# A nanobody against TusB, substitution by substitution

The nanobody covers a patch of TusB, a sulfurtransferase complex subunit from Methylomonas, formed by one face of a helix and the neighbouring loops. Arginines and glutamines lie there alongside alanine, methionine and proline.

Target: MLHLLSQLPLQAEVFARMAPGDDIVLLDATVCGALRGHQDNRLLQQVMARACQVYAMRDMVEAYGLQAGRLLPGVEPIDYAGLVELTVKHPAIHSWC

Starting nanobody: QVQLQESGGGLVQAGGSLRLSCAASGTLFSDNYMGWYRQAPGKEREFVATIDSGGTAYYADSVKGRFTISRDNAKNTVYLQMNSLKPEDTAVYYCAVYLVDDSDYYSNNRYWGQGTQVTVSS

Folding the sequences together gives this model.
Amino acid sequence: MLHLLSQLPLQAEVFARMAPGDDIVLLDATVCGALRGHQDNRLLQQVMARACQVYAMRDMVEAYGLQAGRLLPGVEPIDYAGLVELTVKHPAIHSWC
Amino acid sequence: QVQLQESGGGLVQAGGSLRLSCAASGTLFSDNYMGWYRQAPGKEREFVATIDSGGTAYYADSVKGRFTISRDNAKNTVYLQMNSLKPEDTAVYYCAVYLVDDSDYYSNNRYWGQGTQVTVSS
């Protein structure tokens, strides 16, 4: 399943529904949850430990100044082409607002 | 630093069973995941199973119902019981530990063993 997150703070109950092999995309201001040291880093680490991949939209990463070294290790910047590929890869998509 | 030592790999006939073990040494945070990945020749490394420090297990769909992961927190050891083995399960199996860390670190939180070969003959 592909999960699209657009709100902070991240909710533990949303992450509890994620299974191994799911992909997560941080949209808009949600990319700030991947700033190294943010209170929501623990939830992102836990889902990555369960074999989910976390992506953050590259244009928003750059807009918020999350340059190399500021982004939580394991979170991958992604552009719109990469987002389209994820929507093709996954038959089910959930937007968490 | 965390060091991982796998054991229990080998050659087995299809339908057979193997039990993998991985002992972790070094400093483990109380919140961690211990698990297994595998890599067949010419393929990418893939997730097999993981278990958190509280005993909650997660499995890849391809192994669910055939493999069982467990851990002994006193020994810092994770086990993978592999039943009903198929030739498709042939791979190098890697132990992995992920430390859940709420500190502002620059280093990688995931550690890997050197791997143990599992070969399932038809």

All structures and binding outcomes here are computed, and none comes from an experiment. Residues are numbered sequentially along each chain, without an antibody numbering scheme.

In the starting model, the binder's Tyr33 (CDR1) and Tyr98 (CDR3) lie against the target helix, while its framework residue Phe47 rests on target Pro20 and Ala51. Every substitution is in the binder, and each step is compared with the baseline, the best design so far.

## Step 1: Tyr58→Phe/Tyr98→Arg

Q: What happens when tyrosines in CDR2 and CDR3 become phenylalanine and arginine?

A: Predicted affinity decreases sharply, and the baseline stays. Tyr58 originally leans on target Arg50, and Tyr98 covers target Gln45, Met48 and Ala49. The variant cannot be placed reliably. Arginine may suit the largely nonpolar spot under Tyr98 poorly, though this pair cannot separate the two changes.

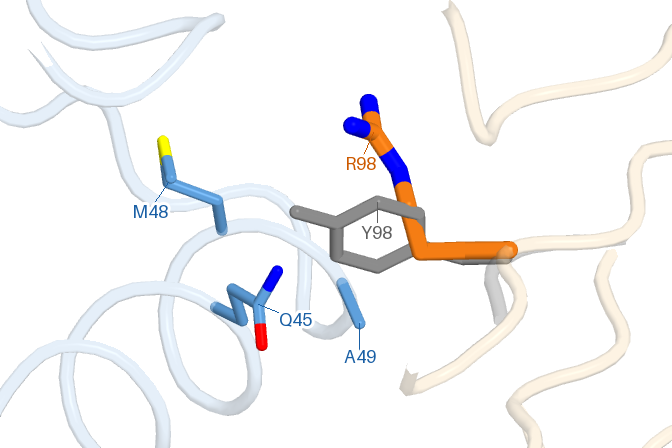
Tyr98→Arg is laid onto the earlier pose near target Gln45, Met48 and Ala49, with the old side chain gray, the new one orange and target residues blue. In every panel, a dashed line is a polar contact in that particular model; the text goes by what most predictions agree on, which may be fewer bonds.

## Step 2: Tyr58→Phe/Asp104→Thr

Q: How does Tyr58→Phe fare alongside threonine at CDR3 position 104?

A: The design ranks about level with the baseline, which is retained. Phe58 still rests on target Arg50, so the hydroxyl seems dispensable. Neither Asp104 nor Thr104 holds a lasting contact. This points to Tyr98→Arg as the likely problem in step 1.

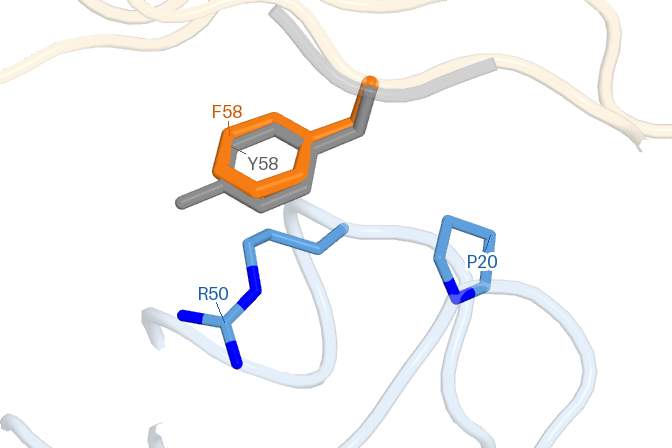
Tyr58→Phe is shown with target Pro20 and Arg50.

## Step 3: Asp101→Leu/Arg110→Glu

Q: What follows from removing one CDR3 charge and reversing another?

A: Computed binding goes down, so neither substitution is kept. The backbone of Asp101 hydrogen-bonds to target Gln45, whereas Leu101 only grazes it. Arg110 donates a hydrogen bond to the backbone of target Met48. Glutamate cannot act as that donor and finds no other partner. Either loss could matter.

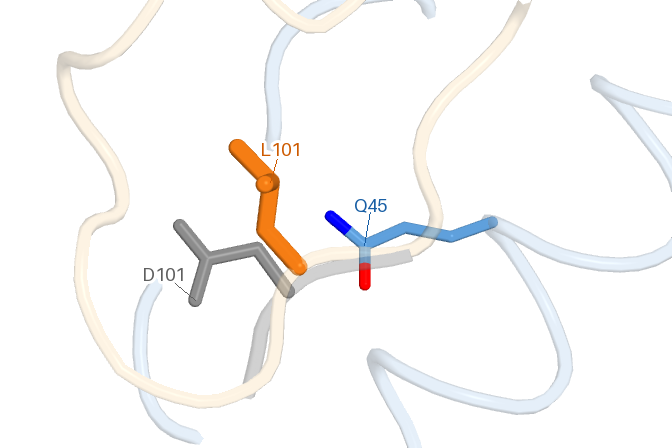
Asp101→Leu is shown with target Gln45.

## Step 4: Thr56→Asn/Asp104→Pro

Q: What do asparagine in CDR2 and proline in CDR3 do?

A: Predicted affinity is essentially unchanged, and the baseline stands. Position 56 stays clear of the target with either residue. Pro104 gains a backbone hydrogen bond to target Arg36 that Asp104 lacks, but the added bond brings no evident benefit.

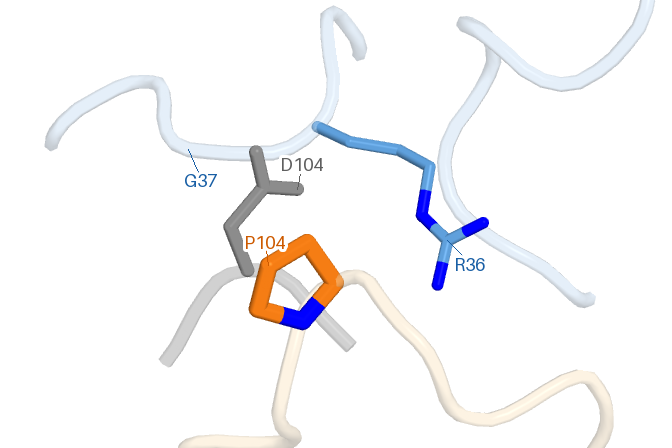
Asp104→Pro is shown with target Arg36 and Gly37.

## Step 5: Tyr58→Phe/Asp104→Leu

Q: And if Phe58 is paired with leucine at position 104?

A: Computed binding holds roughly steady, leaving the baseline in place. Phe58 keeps its contact with target Arg50. Leu104 lies against target Arg36 and hydrogen-bonds to it through the backbone, while the binder's Val100 loses touch with target Gln46. Gain and loss may cancel.

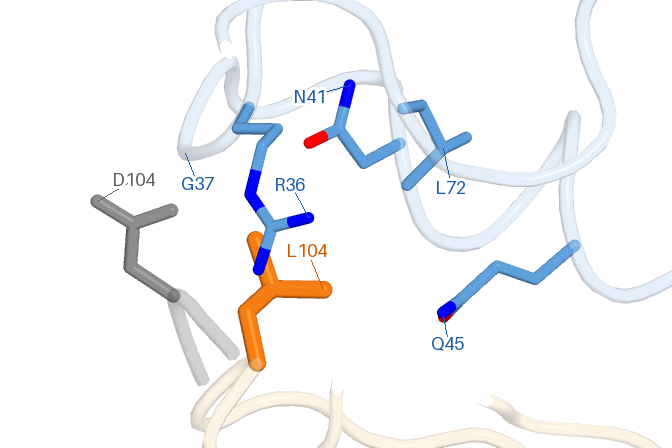
Asp104→Leu is shown with target residues including Arg36, Gly37 and Asn41.

## Step 6: Asp31→Trp/Tyr33→Phe

Q: How does the design respond to these two CDR1 substitutions?

A: It ranks far lower and is set aside. In the baseline, Asp31 forms a salt bridge with target Arg42, and Tyr33 spans target Gln46, Ala49 and Arg50. No trustworthy pose emerges for the variant. Tryptophan removes the charge and adds bulk, while phenylalanine removes a hydroxyl, and their effects cannot be told apart.

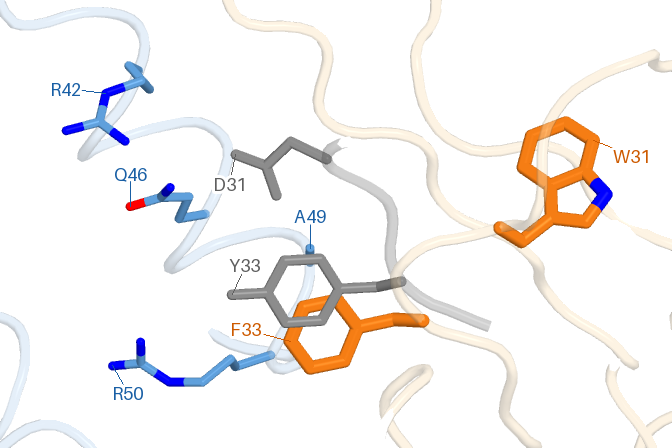
Asp31→Trp/Tyr33→Phe is shown with target Arg42, Gln46, Ala49 and Arg50.

## Step 7: Tyr58→Glu/Tyr98→Ser

Q: What if glutamate and serine replace the rings at 58 and 98?

A: The variant is expected to be a much weaker binder, and the baseline remains. Its placement is uncertain. Glutamate could in principle pair with target Arg50, but it gives up the ring that lies there. Serine is probably too small to cover target Gln45, Met48 and Ala49.

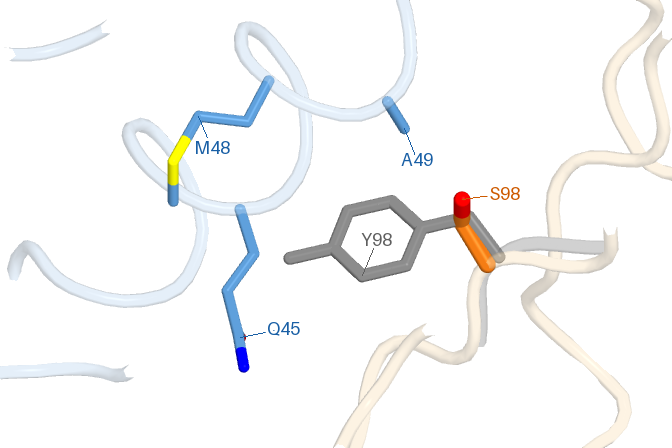
Tyr98→Ser is shown with target Gln45, Met48 and Ala49.

## Step 8: Tyr58→Lys/Tyr98→Asn

Q: What about lysine and asparagine at the same positions?

A: Computed binding drops steeply, so the baseline keeps both tyrosines. Again there is no dependable pose. Lysine would bring positive charge toward target Arg50, and asparagine offers the helix little surface. Arginine, serine and asparagine at 98 all lack an aromatic ring, a plausible common cause, although each comes with a change at 58.

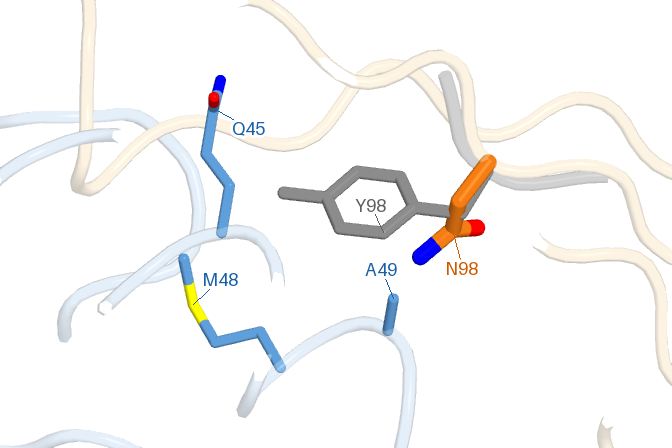
Tyr98→Asn is laid onto the earlier pose beside target Gln45, Met48 and Ala49.

## Step 9: Asp31→Glu/Tyr33→Arg

Q: What results from glutamate and arginine in CDR1?

A: Predicted affinity decreases greatly, and the pair is discarded. The model settles on no clear arrangement. Glu31 retains the charge that pairs with target Arg42, though with a longer reach. Arg33 would put positive charge near target Arg50 in place of a ring, making it the likelier, but unproven, cause.

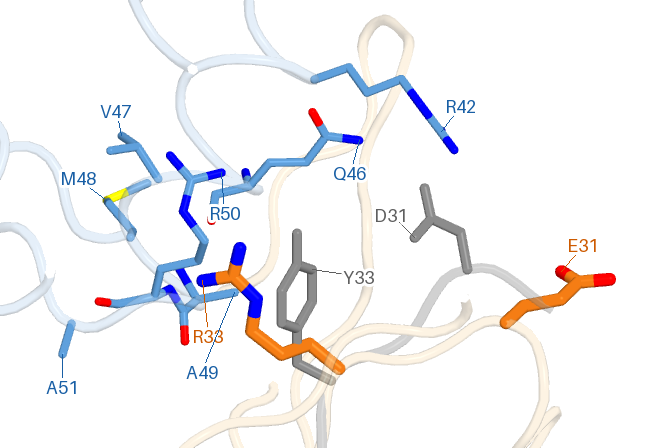
Asp31→Glu/Tyr33→Arg is laid onto the earlier pose near target residues including Arg42, Gln46, Ala49 and Arg50.

## Step 10: Tyr58→Phe/Asp101→Leu

Q: How do these two previously tried substitutions behave together?

A: The ranking hardly moves, and the baseline is unchanged. Phe58 stays on target Arg50, while Leu101 again gives up the backbone hydrogen bond to target Gln45. Since that loss is tolerated here, Arg110→Glu probably accounts for the decline in step 3.

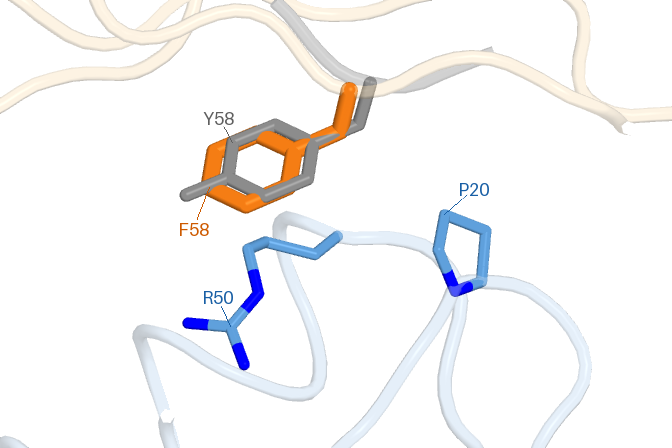
Tyr58→Phe is shown beside target Pro20 and Arg50.

## Step 11: Asp104→Gly/Ser107→Glu

Q: What comes of glycine and glutamate in CDR3?

A: Predicted affinity increases, and this design becomes the baseline. Ser107 only brushes target Pro73, but the longer, acidic Glu107 forms a salt bridge with target Arg36. Gly104 adds a backbone hydrogen bond to that arginine, and the binder's Asp102 settles against target Arg42. Proline and leucine at 104 make a similar bond without improvement, which suggests the salt bridge matters more, though glycine's flexibility may help.

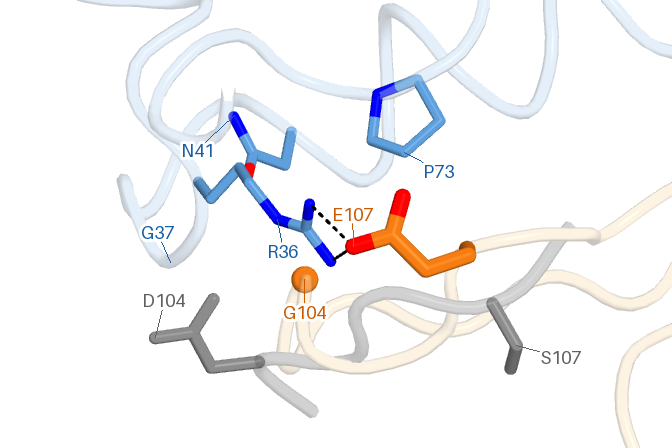
Asp104→Gly/Ser107→Glu is shown with target Arg36, Gly37, Asn41 and Pro73.

## Step 12: Thr50→Arg/Asp102→Tyr

Q: What is the effect of arginine in CDR2 with tyrosine in CDR3?

A: The design ranks far below the new baseline and is dropped. The binder's Thr50 sits at the edge of target Ala49 and Arg50, and Asp102 forms a salt bridge with target Arg42. The variant has no convincing pose. Tyrosine cannot keep that charge pair, and arginine may crowd and repel target Arg50.

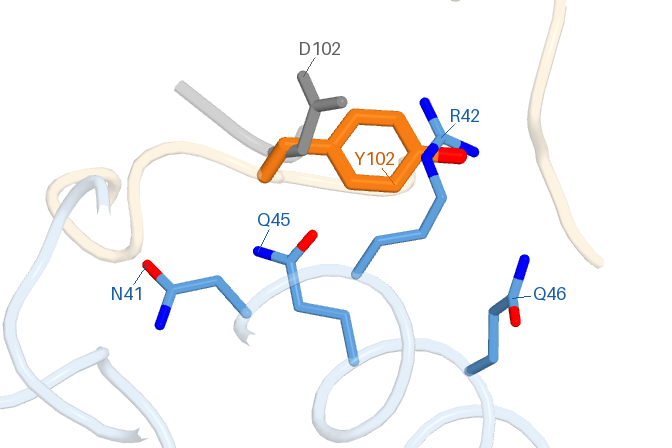
Asp102→Tyr is laid onto the earlier pose near target Asn41, Arg42, Gln45 and Gln46.

## Step 13: Val100→Ile/Arg110→Trp

Q: What happens with isoleucine and tryptophan at these CDR3 positions?

A: Computed binding goes up, and both substitutions join the baseline. Val100 contacts target Arg42 and Gln46, and the slightly larger Ile100 also reaches Gln45. Trp110 trades the hydrogen bond to target Met48 for contact with target Ala49. Elsewhere, the binder's Tyr106 gains a backbone hydrogen bond to target Arg36, and Asp102 fits less closely against target Arg42.

Fuller nonpolar coverage of the helix may explain the gain, though neither substitution is tested alone. Unlike glutamate in step 3, tryptophan replaces the contact it removes.

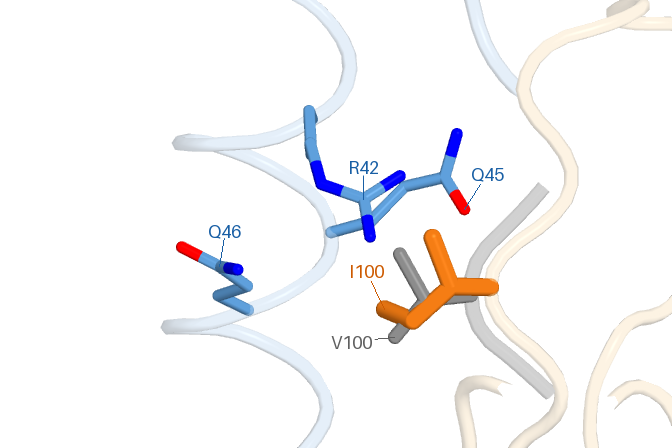
Val100→Ile is shown with target Arg42, Gln45 and Gln46.

## Step 14: Tyr33→Ser/Thr50→Gln

Q: What if a CDR1 side chain shrinks while one in CDR2 grows?

A: A much weaker binder is expected, so the baseline holds. Ser33 just skims target Ala49, abandoning the tyrosine's broad footprint. Gln50 hydrogen-bonds to the backbone of target Ala49 and presses on target Arg50 and Ala51.

The binder's Tyr58, Tyr98 and Ile100 gain contacts with target Pro20, Met48 and Ala49 respectively, but the Glu107 salt bridge and the Trp110 contact disappear. The new contacts apparently cannot offset these losses.

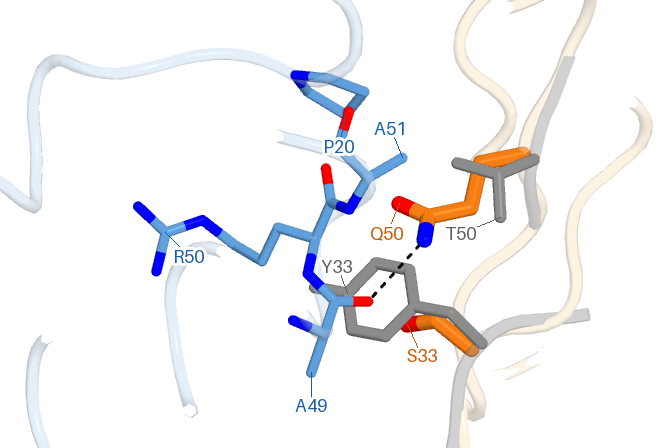
Tyr33→Ser/Thr50→Gln is shown with target Pro20, Ala49, Arg50 and Ala51, with the old binder laid onto the new pose.

## Step 15: Leu99→Asp/Ile100→Thr

Q: How do polar residues fare at these adjacent CDR3 positions?

A: Predicted affinity decreases substantially, and neither is carried forward. Leu99 lightly touches target Gln45, while Asp99 makes no stable contact. Thr100 only glances off target Arg42 and Gln45, losing isoleucine's snug fit, and the binder's Asp101 loses its backbone hydrogen bond to target Gln45. Smaller, polar side chains seem to loosen this stretch from the helix.

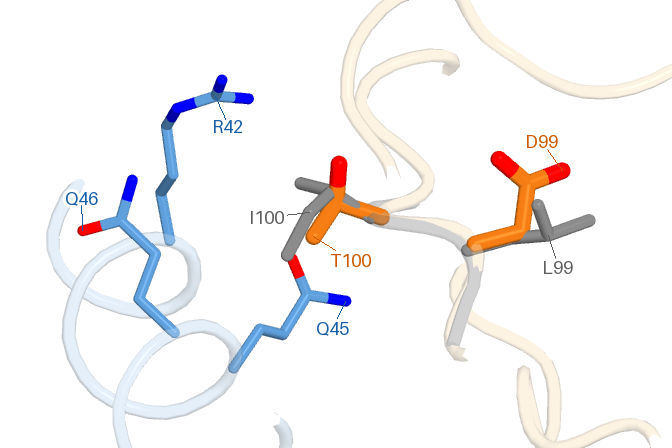
Leu99→Asp/Ile100→Thr is shown with target Arg42, Gln45 and Gln46.

## Step 16: Ser53→Thr/Ser103→Met

Q: What follows when serines in CDR2 and CDR3 are enlarged?

A: The design ranks higher and becomes the baseline. Position 53 remains away from the target, and Met103 makes only a fleeting contact with target Gly37, where serine has none. The binder's Asp31 nestles closer to target Arg42. These small changes do not clearly explain the gain.

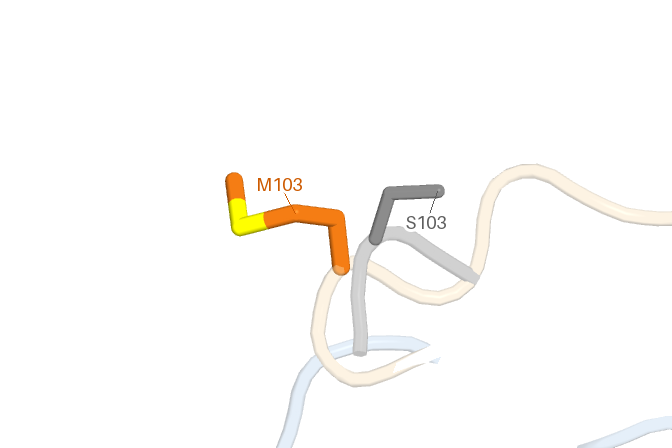
Ser103→Met is shown, with no target residue close enough to be drawn.

## The resulting design

The best design carries Ser53→Thr/Val100→Ile/Ser103→Met/Asp104→Gly/Ser107→Glu/Arg110→Trp. It ranks far higher than the starting nanobody, and its interface is predicted with confidence.

Final nanobody: QVQLQESGGGLVQAGGSLRLSCAASGTLFSDNYMGWYRQAPGKEREFVATIDTGGTAYYADSVKGRFTISRDNAKNTVYLQMNSLKPEDTAVYYCAVYLIDDMGYYENNWYWGQGTQVTVSS

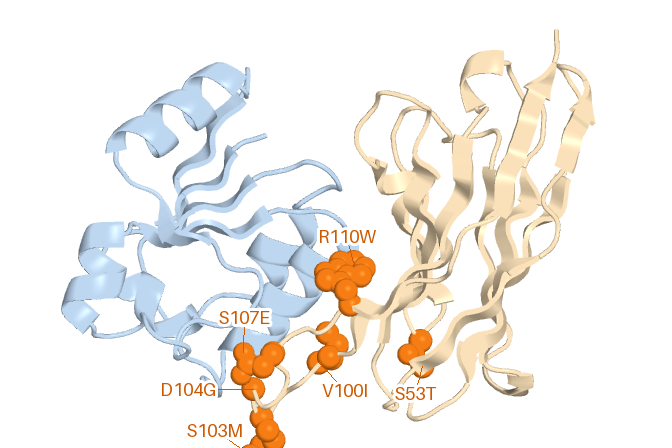
The whole final complex is shown with the target pale blue, the binder pale orange and side chains that differ from the start as orange spheres.

## What this target wants from a binder

The predictions favor aromatic and nonpolar side chains over the helix. The binder's Tyr33 covers target Gln46, Ala49 and Arg50, and Tyr98 covers target Gln45 and Ala49. Ile100 fits against target Arg42, Gln45 and Gln46, with Trp110 on target Ala49. Binder position 58 accepts tyrosine or phenylalanine against target Arg50, beside Thr50. Framework Phe47 also contributes contacts but is never varied.

They also favor acidic partners for the target's Arg42 and Arg36. The binder's Asp31 and Asp102 pair with the former and Glu107 with the latter, supported by backbone hydrogen bonds from binder residues 104 to 106. Binder positions 56, 101 and 104 appear more tolerant.

The models argue against replacing Tyr33 or Tyr98, removing the acids facing target Arg42, placing positive charge near target Arg50, making binder positions 99 and 100 polar, or putting glutamate at 110. Because all substitutions come in pairs, these preferences for individual positions remain inferences.